Student: The target is a helix-turn-helix domain-containing protein from Bifidobacterium, or possibly one domain of it. Its sequence is: MTEPKKTPESESTAARPKKKPYVPIEHRPLLGVPEAAALTGLTEANIRLAVGRGDLIACYAYTTIMRIRRRDLDDWLESLPEDSA

The binder is a nanobody, numbered sequentially along its chain, that starts as: EVQLVESGGGVVQPGGSLRLSCAASGFTFSSYGMYWYRQAAGIERELIAAININGRTYYVDSVKGRFTISRDNSENTMYLQMNSLRAEDTGLYYCARWSYDPDSTNLDSLAPSWGQGTLVTVSS

Co-folded model of the target and the binder:
């Protein structure tokens, strides 16, 4: 059980209405490094290392910005080996 | 300084086989996961296979059972064995490495390193 950063959920957008669409991180199909770190409770450095090692699948389309599909993040978390580090 | 050089592409009939190679230099090959992408005309590059530093493999559904990715860390080389080739496999094949550049000011993204590509043509 991973607890995301505690945020007062009732206060989202309370200061002013947003004109841009907002999608909560847990509902986004494509994630960047900060979002993946937030969802997993790991550091951004942990996420970047996992991508660099090829343990966490990342993809490119159209741009130089790396994206992580939520399915691949979940699969990676389920596949983590038991490690005595 | 990072260099990735693909080779092994060519013209082959449907049902044939090819073995692609990706020679790497300028980095510690054994510390990086490696990826194969392909690009058909008019389509964006698509990931087709990956191999992590421990040899664990990943394949997209369209190539599972036909393609095999492997690596030889002593030769700084990654391979893609392609069997049962189909016309839809025609395209430019790239090897890639994701990297974290400590000199980059953008710590929230990884920049890939790409080779030049090797052309695979499957035609009757």
């Amino acid at each position: 059980m991973t607890e995301p950063k505690k945020t007062p959920e009732s206060e989202s957008t309370a200061a002013r209405p947003k004109k841009k669409p907002y999608v909560p991180i847990e509902h986004r199909p494509l994630l960047g490094v900060p979002e993946a770190a937030a969802l997993t409770g790991l550091t951004e450095a942990n996420i970047r290392l996992a991508v660099g090692r090829g343990d966490l699948i990342a993809c490119y389309a159209y741009t130089t910005i790396m994206r992580i599909r939520r399915r691949d993040l979940d699969d990676w978390l389920e596949s983590l080996p038991e490690d005595s580090a | 300084e990072v260099q990735l050089v693909e080779s092994g592409g060519g013209v082959v009939q449907p049902g044939g086989s090819l073995r692609l190679s990706c020679a790497a230099s300028g980095f510690t090959f054994s510390s990086y996961g490696m990826y194969w992408y392909r690009q058909a005309a008019g389509i964006e590059r698509e990931l087709i296979a990956a191999i992590n530093i421990n040899g664990r493999t990943y394949y997209v559904d369209s190539v599972k059972g036909r393609f095999t990715i492997s690596r030889d860390n002593s030769e700084n080389t990654m391979y893609l064995q392609m069997n049962s080739l189909r016309a839809e496999d025609t395209g430019l094949y790239y090897c890639a490495r994701w990297s974290y550049d400590p000199d980059s000011t953008n710590l929230d993204s990884l920049a890939p390193s790409w080779g030049q590509g090797t052309l695979v043509t499957v035609s009757s």

Where is the site?

Tutor: It centers on the target's stretch from Arg48 to Tyr62, where a helix runs through a short loop into a strand. Every complex here is a model and every outcome a prediction, with nothing measured.

Student: With the starting nanobody as the baseline, what does I53D+R56S in CDR2 do?

Tutor: That design ranks worse. In the baseline, Ile53 lies against target Arg53, their backbones hydrogen-bonded, and Arg56 hydrogen-bonds to target Ser79. The mutant has no reliable placement, so its contacts are unknown, and neither mutation can be blamed alone.

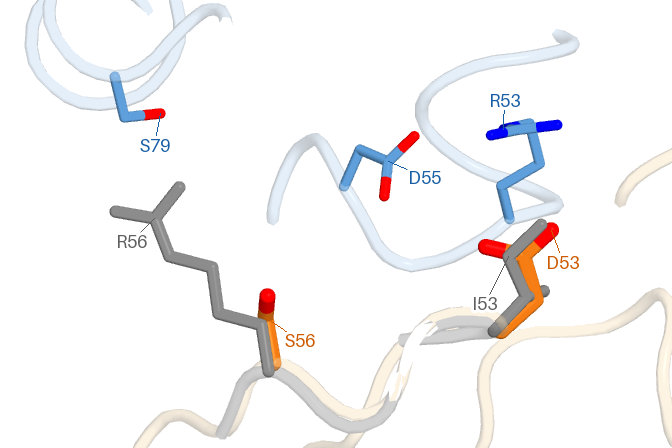
I53D+R56S is laid onto the earlier pose near target Arg53, Asp55 and Ser79, with old side chains gray, new ones orange and target residues blue. These views use one predicted model apiece and draw its polar contacts as dashes; the text goes by what most predictions agree on, which may be fewer bonds.

Student: What about G33A in CDR1?

Tutor: It is less likely to bind, by the model. The backbone of binder Gly33 hydrogen-bonds to the backbones of target Gly52 and Arg53. No trustworthy pose emerges with alanine, perhaps because such a close approach leaves little room even for a methyl group.

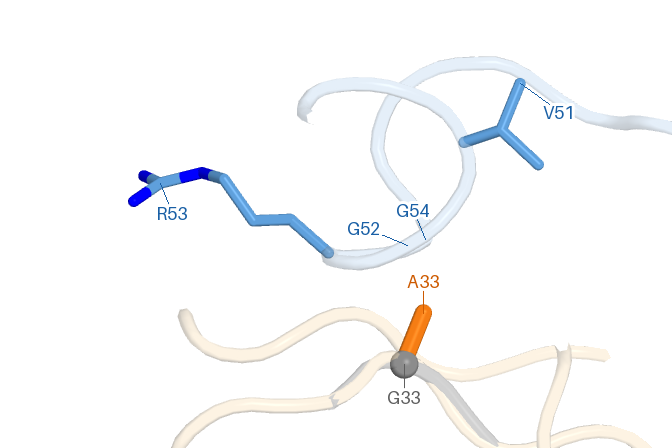
G33A is overlaid on the earlier pose beside target Val51, Gly52, Arg53 and Gly54.

Student: And S99D in CDR3?

Tutor: It ranks better and becomes the baseline. Neither serine nor aspartate keeps a lasting contact with the target, so the contacts don't explain the gain. An effect on loop shape or overall charge is possible.

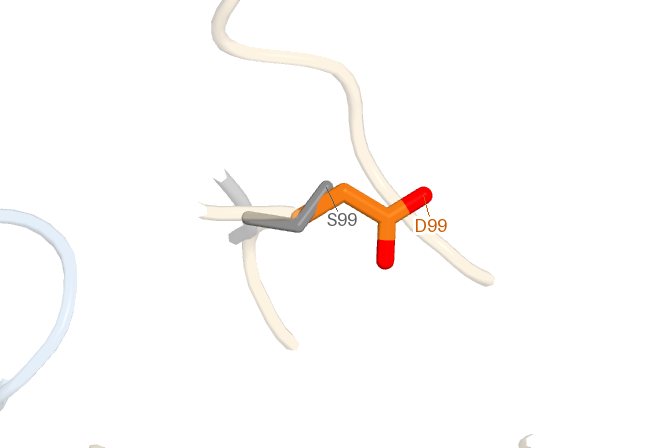
S99D is shown with no target residue close enough to draw.

Student: How does W98K+L107K, both in CDR3, compare with that?

Tutor: It is expected to be a far weaker binder. Binder Trp98 rests against target Val51, Ala58, Cys59, Tyr60 and Met66, while Leu107 meets target Glu44. The mutant cannot be placed with confidence. A charged lysine seems a poor substitute for a broad ring on that largely nonpolar patch, but this design doesn't separate the mutations.

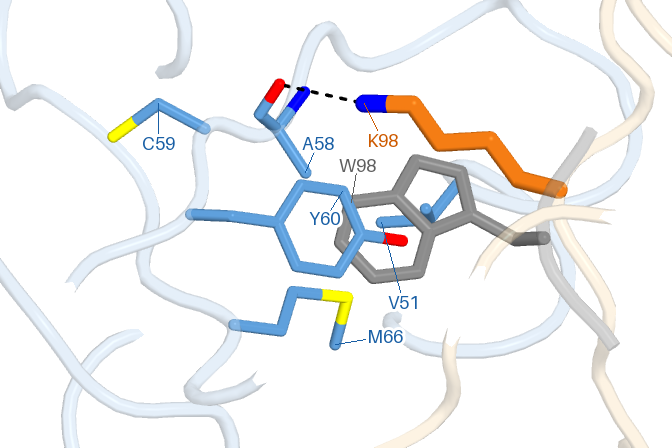
W98K appears with target Val51, Ala58, Cys59, Tyr60 and Met66.

Student: What happens with N52Y in CDR2?

Tutor: It is predicted to destabilize the complex greatly. Binder Asn52 sits against target Gly54 and hydrogen-bonds to Asp55 in the same loop. The tyrosine design has no dependable pose. Its ring is probably too large for the space, with a hydroxyl too far out to replace the amide's bond.

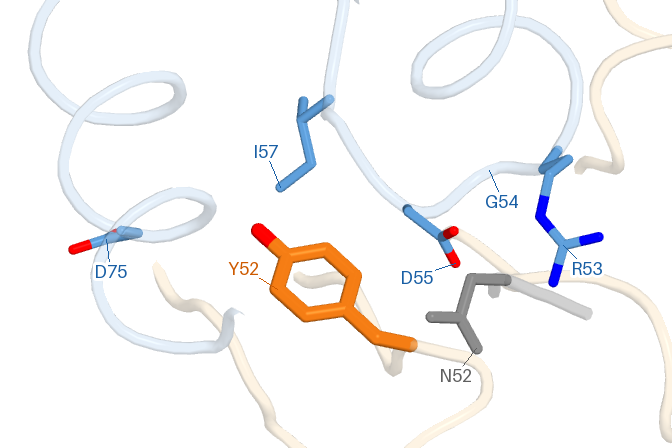
N52Y is shown among target Arg53, Gly54, Asp55, Ile57 and Asp75.

Student: And G33H?

Tutor: It ranks far worse. Glycine's backbone bonds to target Gly52 and Arg53 give way to an uncertain placement. The histidine ring likely holds the two chains apart at the end of the target's helix.

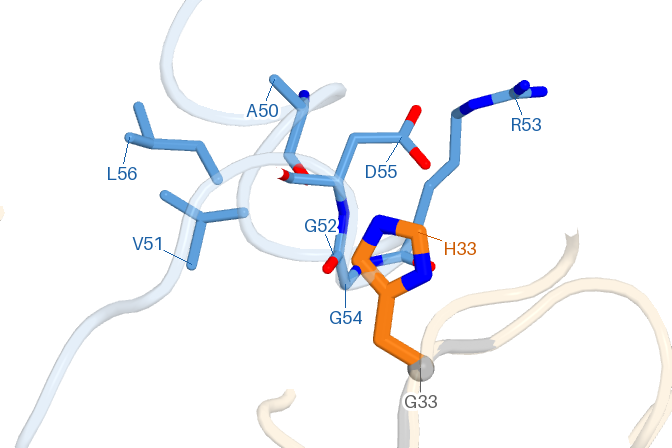
G33H is laid onto the earlier pose alongside target Ala50 through Leu56.

Student: What does G33L+L110I give?

Tutor: A design far less likely to bind, by the model. Besides changing Gly33, it reshapes CDR3's Leu110, which leans on target Arg48 and Val51, and no convincing pose results. Crowding at position 33 would fit the earlier designs, though the share due to L110I is unknown.

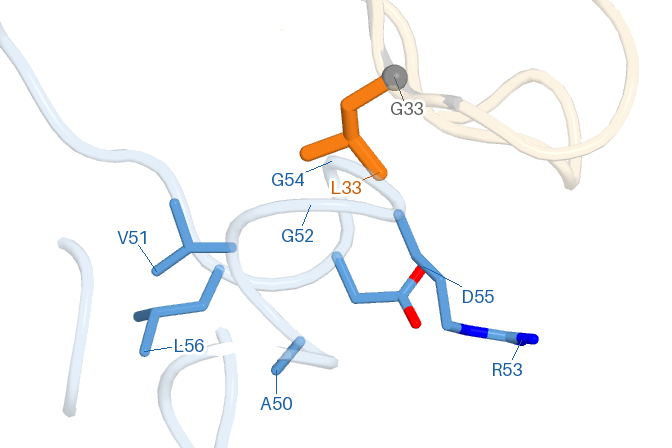
G33L is superimposed on the earlier pose with target Ala50 through Leu56.

Student: How about I53L?

Tutor: It is expected to be a weaker binder. Leucine keeps both the backbone bond and the packing with target Arg53, while binder Tyr100 shifts from target Arg48 to Gly52. These contacts don't clearly explain the drop. Moving the side chain's branch away from the backbone may alter the local fit.

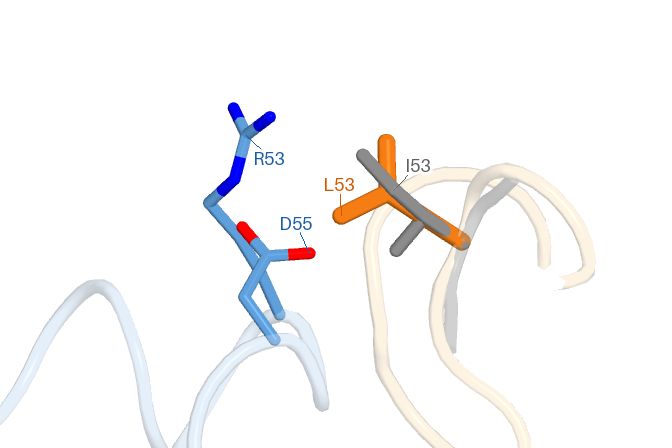
I53L is shown next to target Arg53 and Asp55.

Student: What does G33D do?

Tutor: It is predicted to destabilize the complex severely. No reliable arrangement replaces glycine's backbone pairing with target Gly52 and Arg53. Aspartate could in principle attract that arginine, but room appears to matter more than charge here.

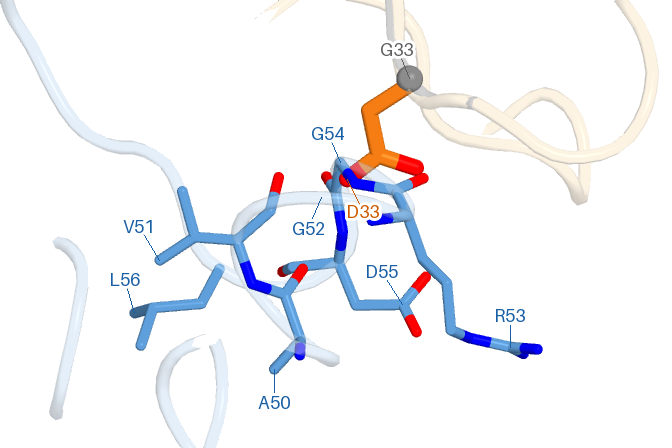
G33D is overlaid on the earlier pose near target Ala50 through Leu56.

Student: And Y35R in CDR1?

Tutor: That ranks far worse. Binder Tyr35 hydrogen-bonds to the backbone of target Val51, whereas the arginine design has no settled placement. Arginine can donate hydrogen bonds too, but it probably brings a charge into a spot better suited to a neutral ring.

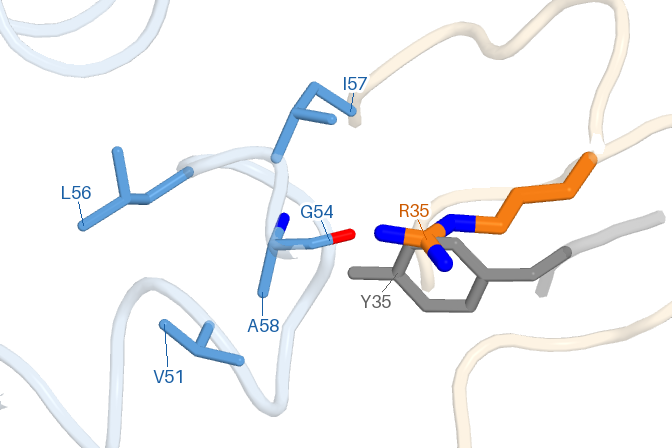
Y35R appears with target Val51, Gly54, Leu56, Ile57 and Ala58.

Student: What about P112S in CDR3?

Tutor: By the model, it is less likely to bind. Binder Pro112 lies against target Tyr60, and with serine the pose is uncertain. A small polar side chain plausibly gives that aromatic ring too little nonpolar surface.

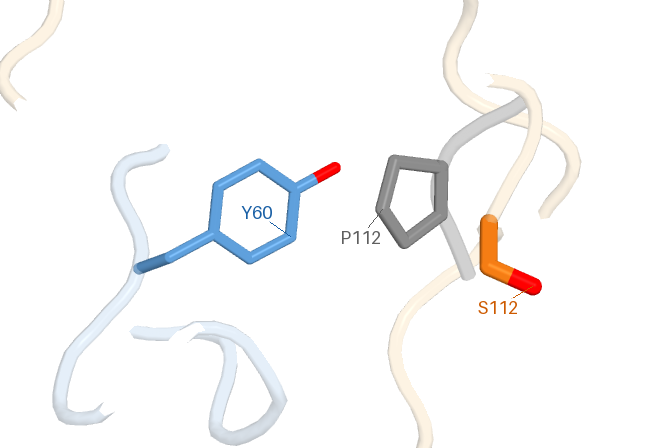
P112S is shown beside target Tyr60.

Student: How does Y35F fare?

Tutor: It is predicted to stabilize the complex, and joins S99D in the baseline. Phenylalanine gives up the hydrogen bond and only grazes target Val51 and Gly54, while binder Leu110 gains contact with target Met66. The hydroxyl's bond may not have repaid the cost of removing it from water. Together with Y35R, this suggests that the neutral ring is the useful part.

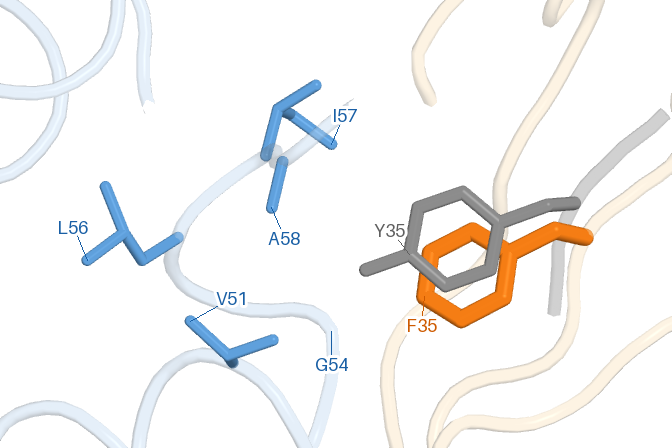
Y35F is shown with target Val51, Gly54, Leu56, Ile57 and Ala58.

Student: And L107K by itself?

Tutor: It is expected to be a stronger binder, so it is carried forward. Leu107 only brushes target Arg48 in this baseline, whereas Lys107 makes a hydrogen bond with it involving the backbone. Binder Trp114 loses its contact with target Tyr60. Lysine may suit these polar surroundings better. The result also points to W98K as the likely problem in the earlier pair, although the baseline differs.

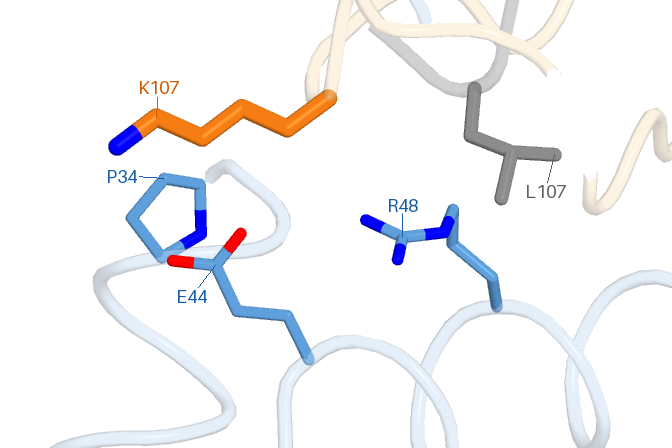
L107K is shown with the old binder laid onto the new pose, near target Pro34, Glu44 and Arg48.

Student: What does P112L do?

Tutor: It ranks about the same, so the baseline keeps proline. Leucine still lies against target Tyr60 and adds a backbone hydrogen bond with it, to no evident benefit. Taken with P112S, this suggests that nonpolar contact matters more than proline's rigidity.

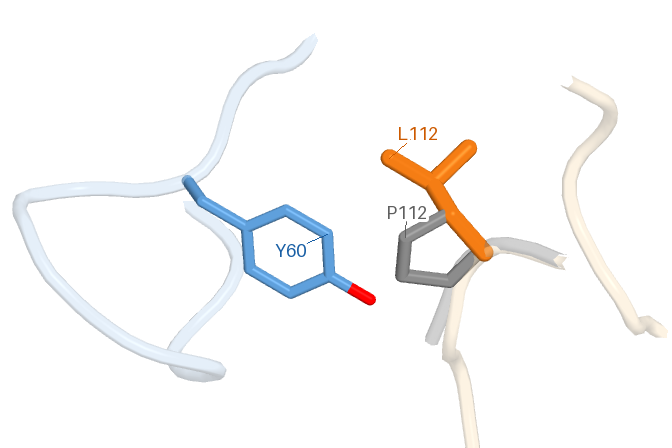
P112L appears next to target Tyr60.

Student: What about I53V+S109G, in CDR2 and CDR3?

Tutor: This design is more likely to bind, by the model, and becomes the baseline. Val53 preserves the backbone bond and packing with target Arg53. Ser109 has no persistent contact, while Gly109 just skims target Arg48. Elsewhere, binder Leu47 now meets target Cys59, and binder Asp108 rests against target Val33 and hydrogen-bonds to its backbone. Lys107's bond to target Arg48 and Leu110's contact with target Met66 disappear. Valine branches near the backbone as isoleucine does, and glycine may let CDR3 resettle, but neither can be credited alone.

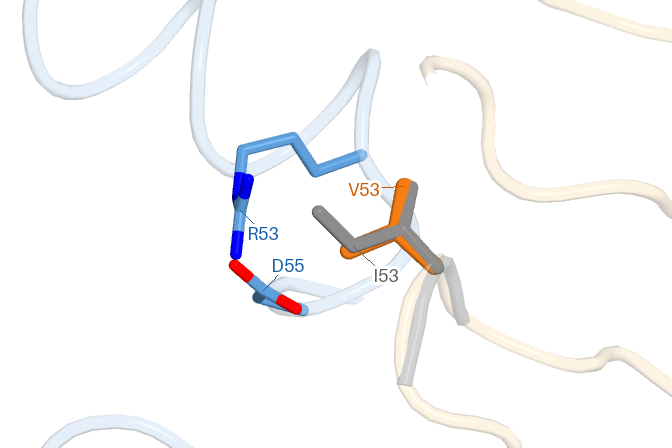
I53V is shown with target Arg53 and Asp55.

Student: And G33A on this baseline?

Tutor: It ranks far worse. Gly33 still pairs with the backbones of target Gly52 and Arg53, and alanine again leaves no credible pose. The mutations gathered elsewhere apparently make no extra room here.

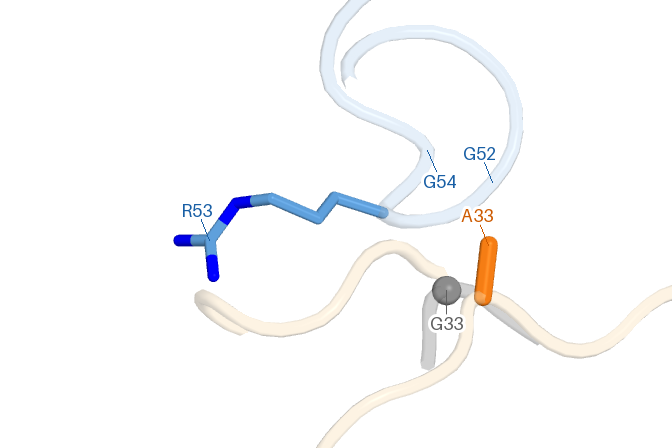
G33A appears beside target Gly52, Arg53 and Gly54.

Student: Which design is best overall?

Tutor: The one carrying Y35F+I53V+S99D+L107K+S109G. It ranks far better than the start, with moderate confidence in its predicted interface. Its sequence is: EVQLVESGGGVVQPGGSLRLSCAASGFTFSSYGMFWYRQAAGIERELIAAINVNGRTYYVDSVKGRFTISRDNSENTMYLQMNSLRAEDTGLYYCARWDYDPDSTNKDGLAPSWGQGTLVTVSS

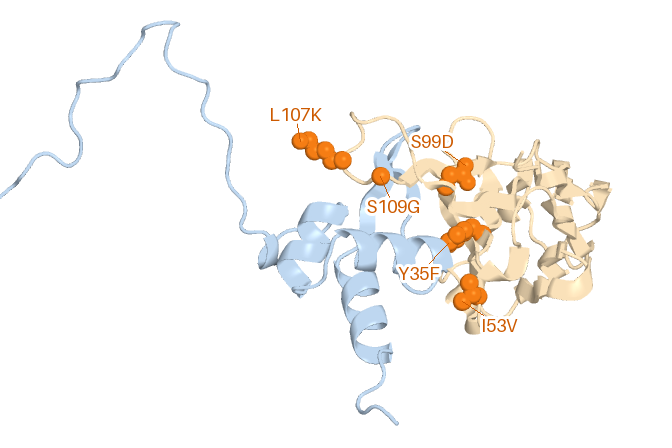
The whole final complex has the target in pale blue and the binder in pale orange, with side chains that differ from the start as orange spheres.

Student: So what does this target want from a binder?

Tutor: The predictions favor a close backbone fit where the target's helix turns into the loop. That means glycine at binder position 33 against target Gly52 and Arg53, a compact Asn52 bonding to target Asp55, and isoleucine or valine at binder position 53. Nearby, at position 35, they prefer phenylalanine's plain ring.

Along the target's strand they favor nonpolar surface: binder Trp98 over the patch around target Cys59, Tyr60 and Met66, and proline or leucine at position 112 against Tyr60. The best design also keeps Leu110 against target Arg48 and Val51. Charge is favored at binder Asp99 and Lys107, the latter ending up against target Pro34, while Gly109 has support only together with Val53.

They argue against replacing the binder's Gly33, and against a bulky ring at 52, leucine at 53, arginine at 35, serine at 112 and probably lysine at 98. Overall, they seem to favor side chains that fit the space over those that simply add a hydrogen bond.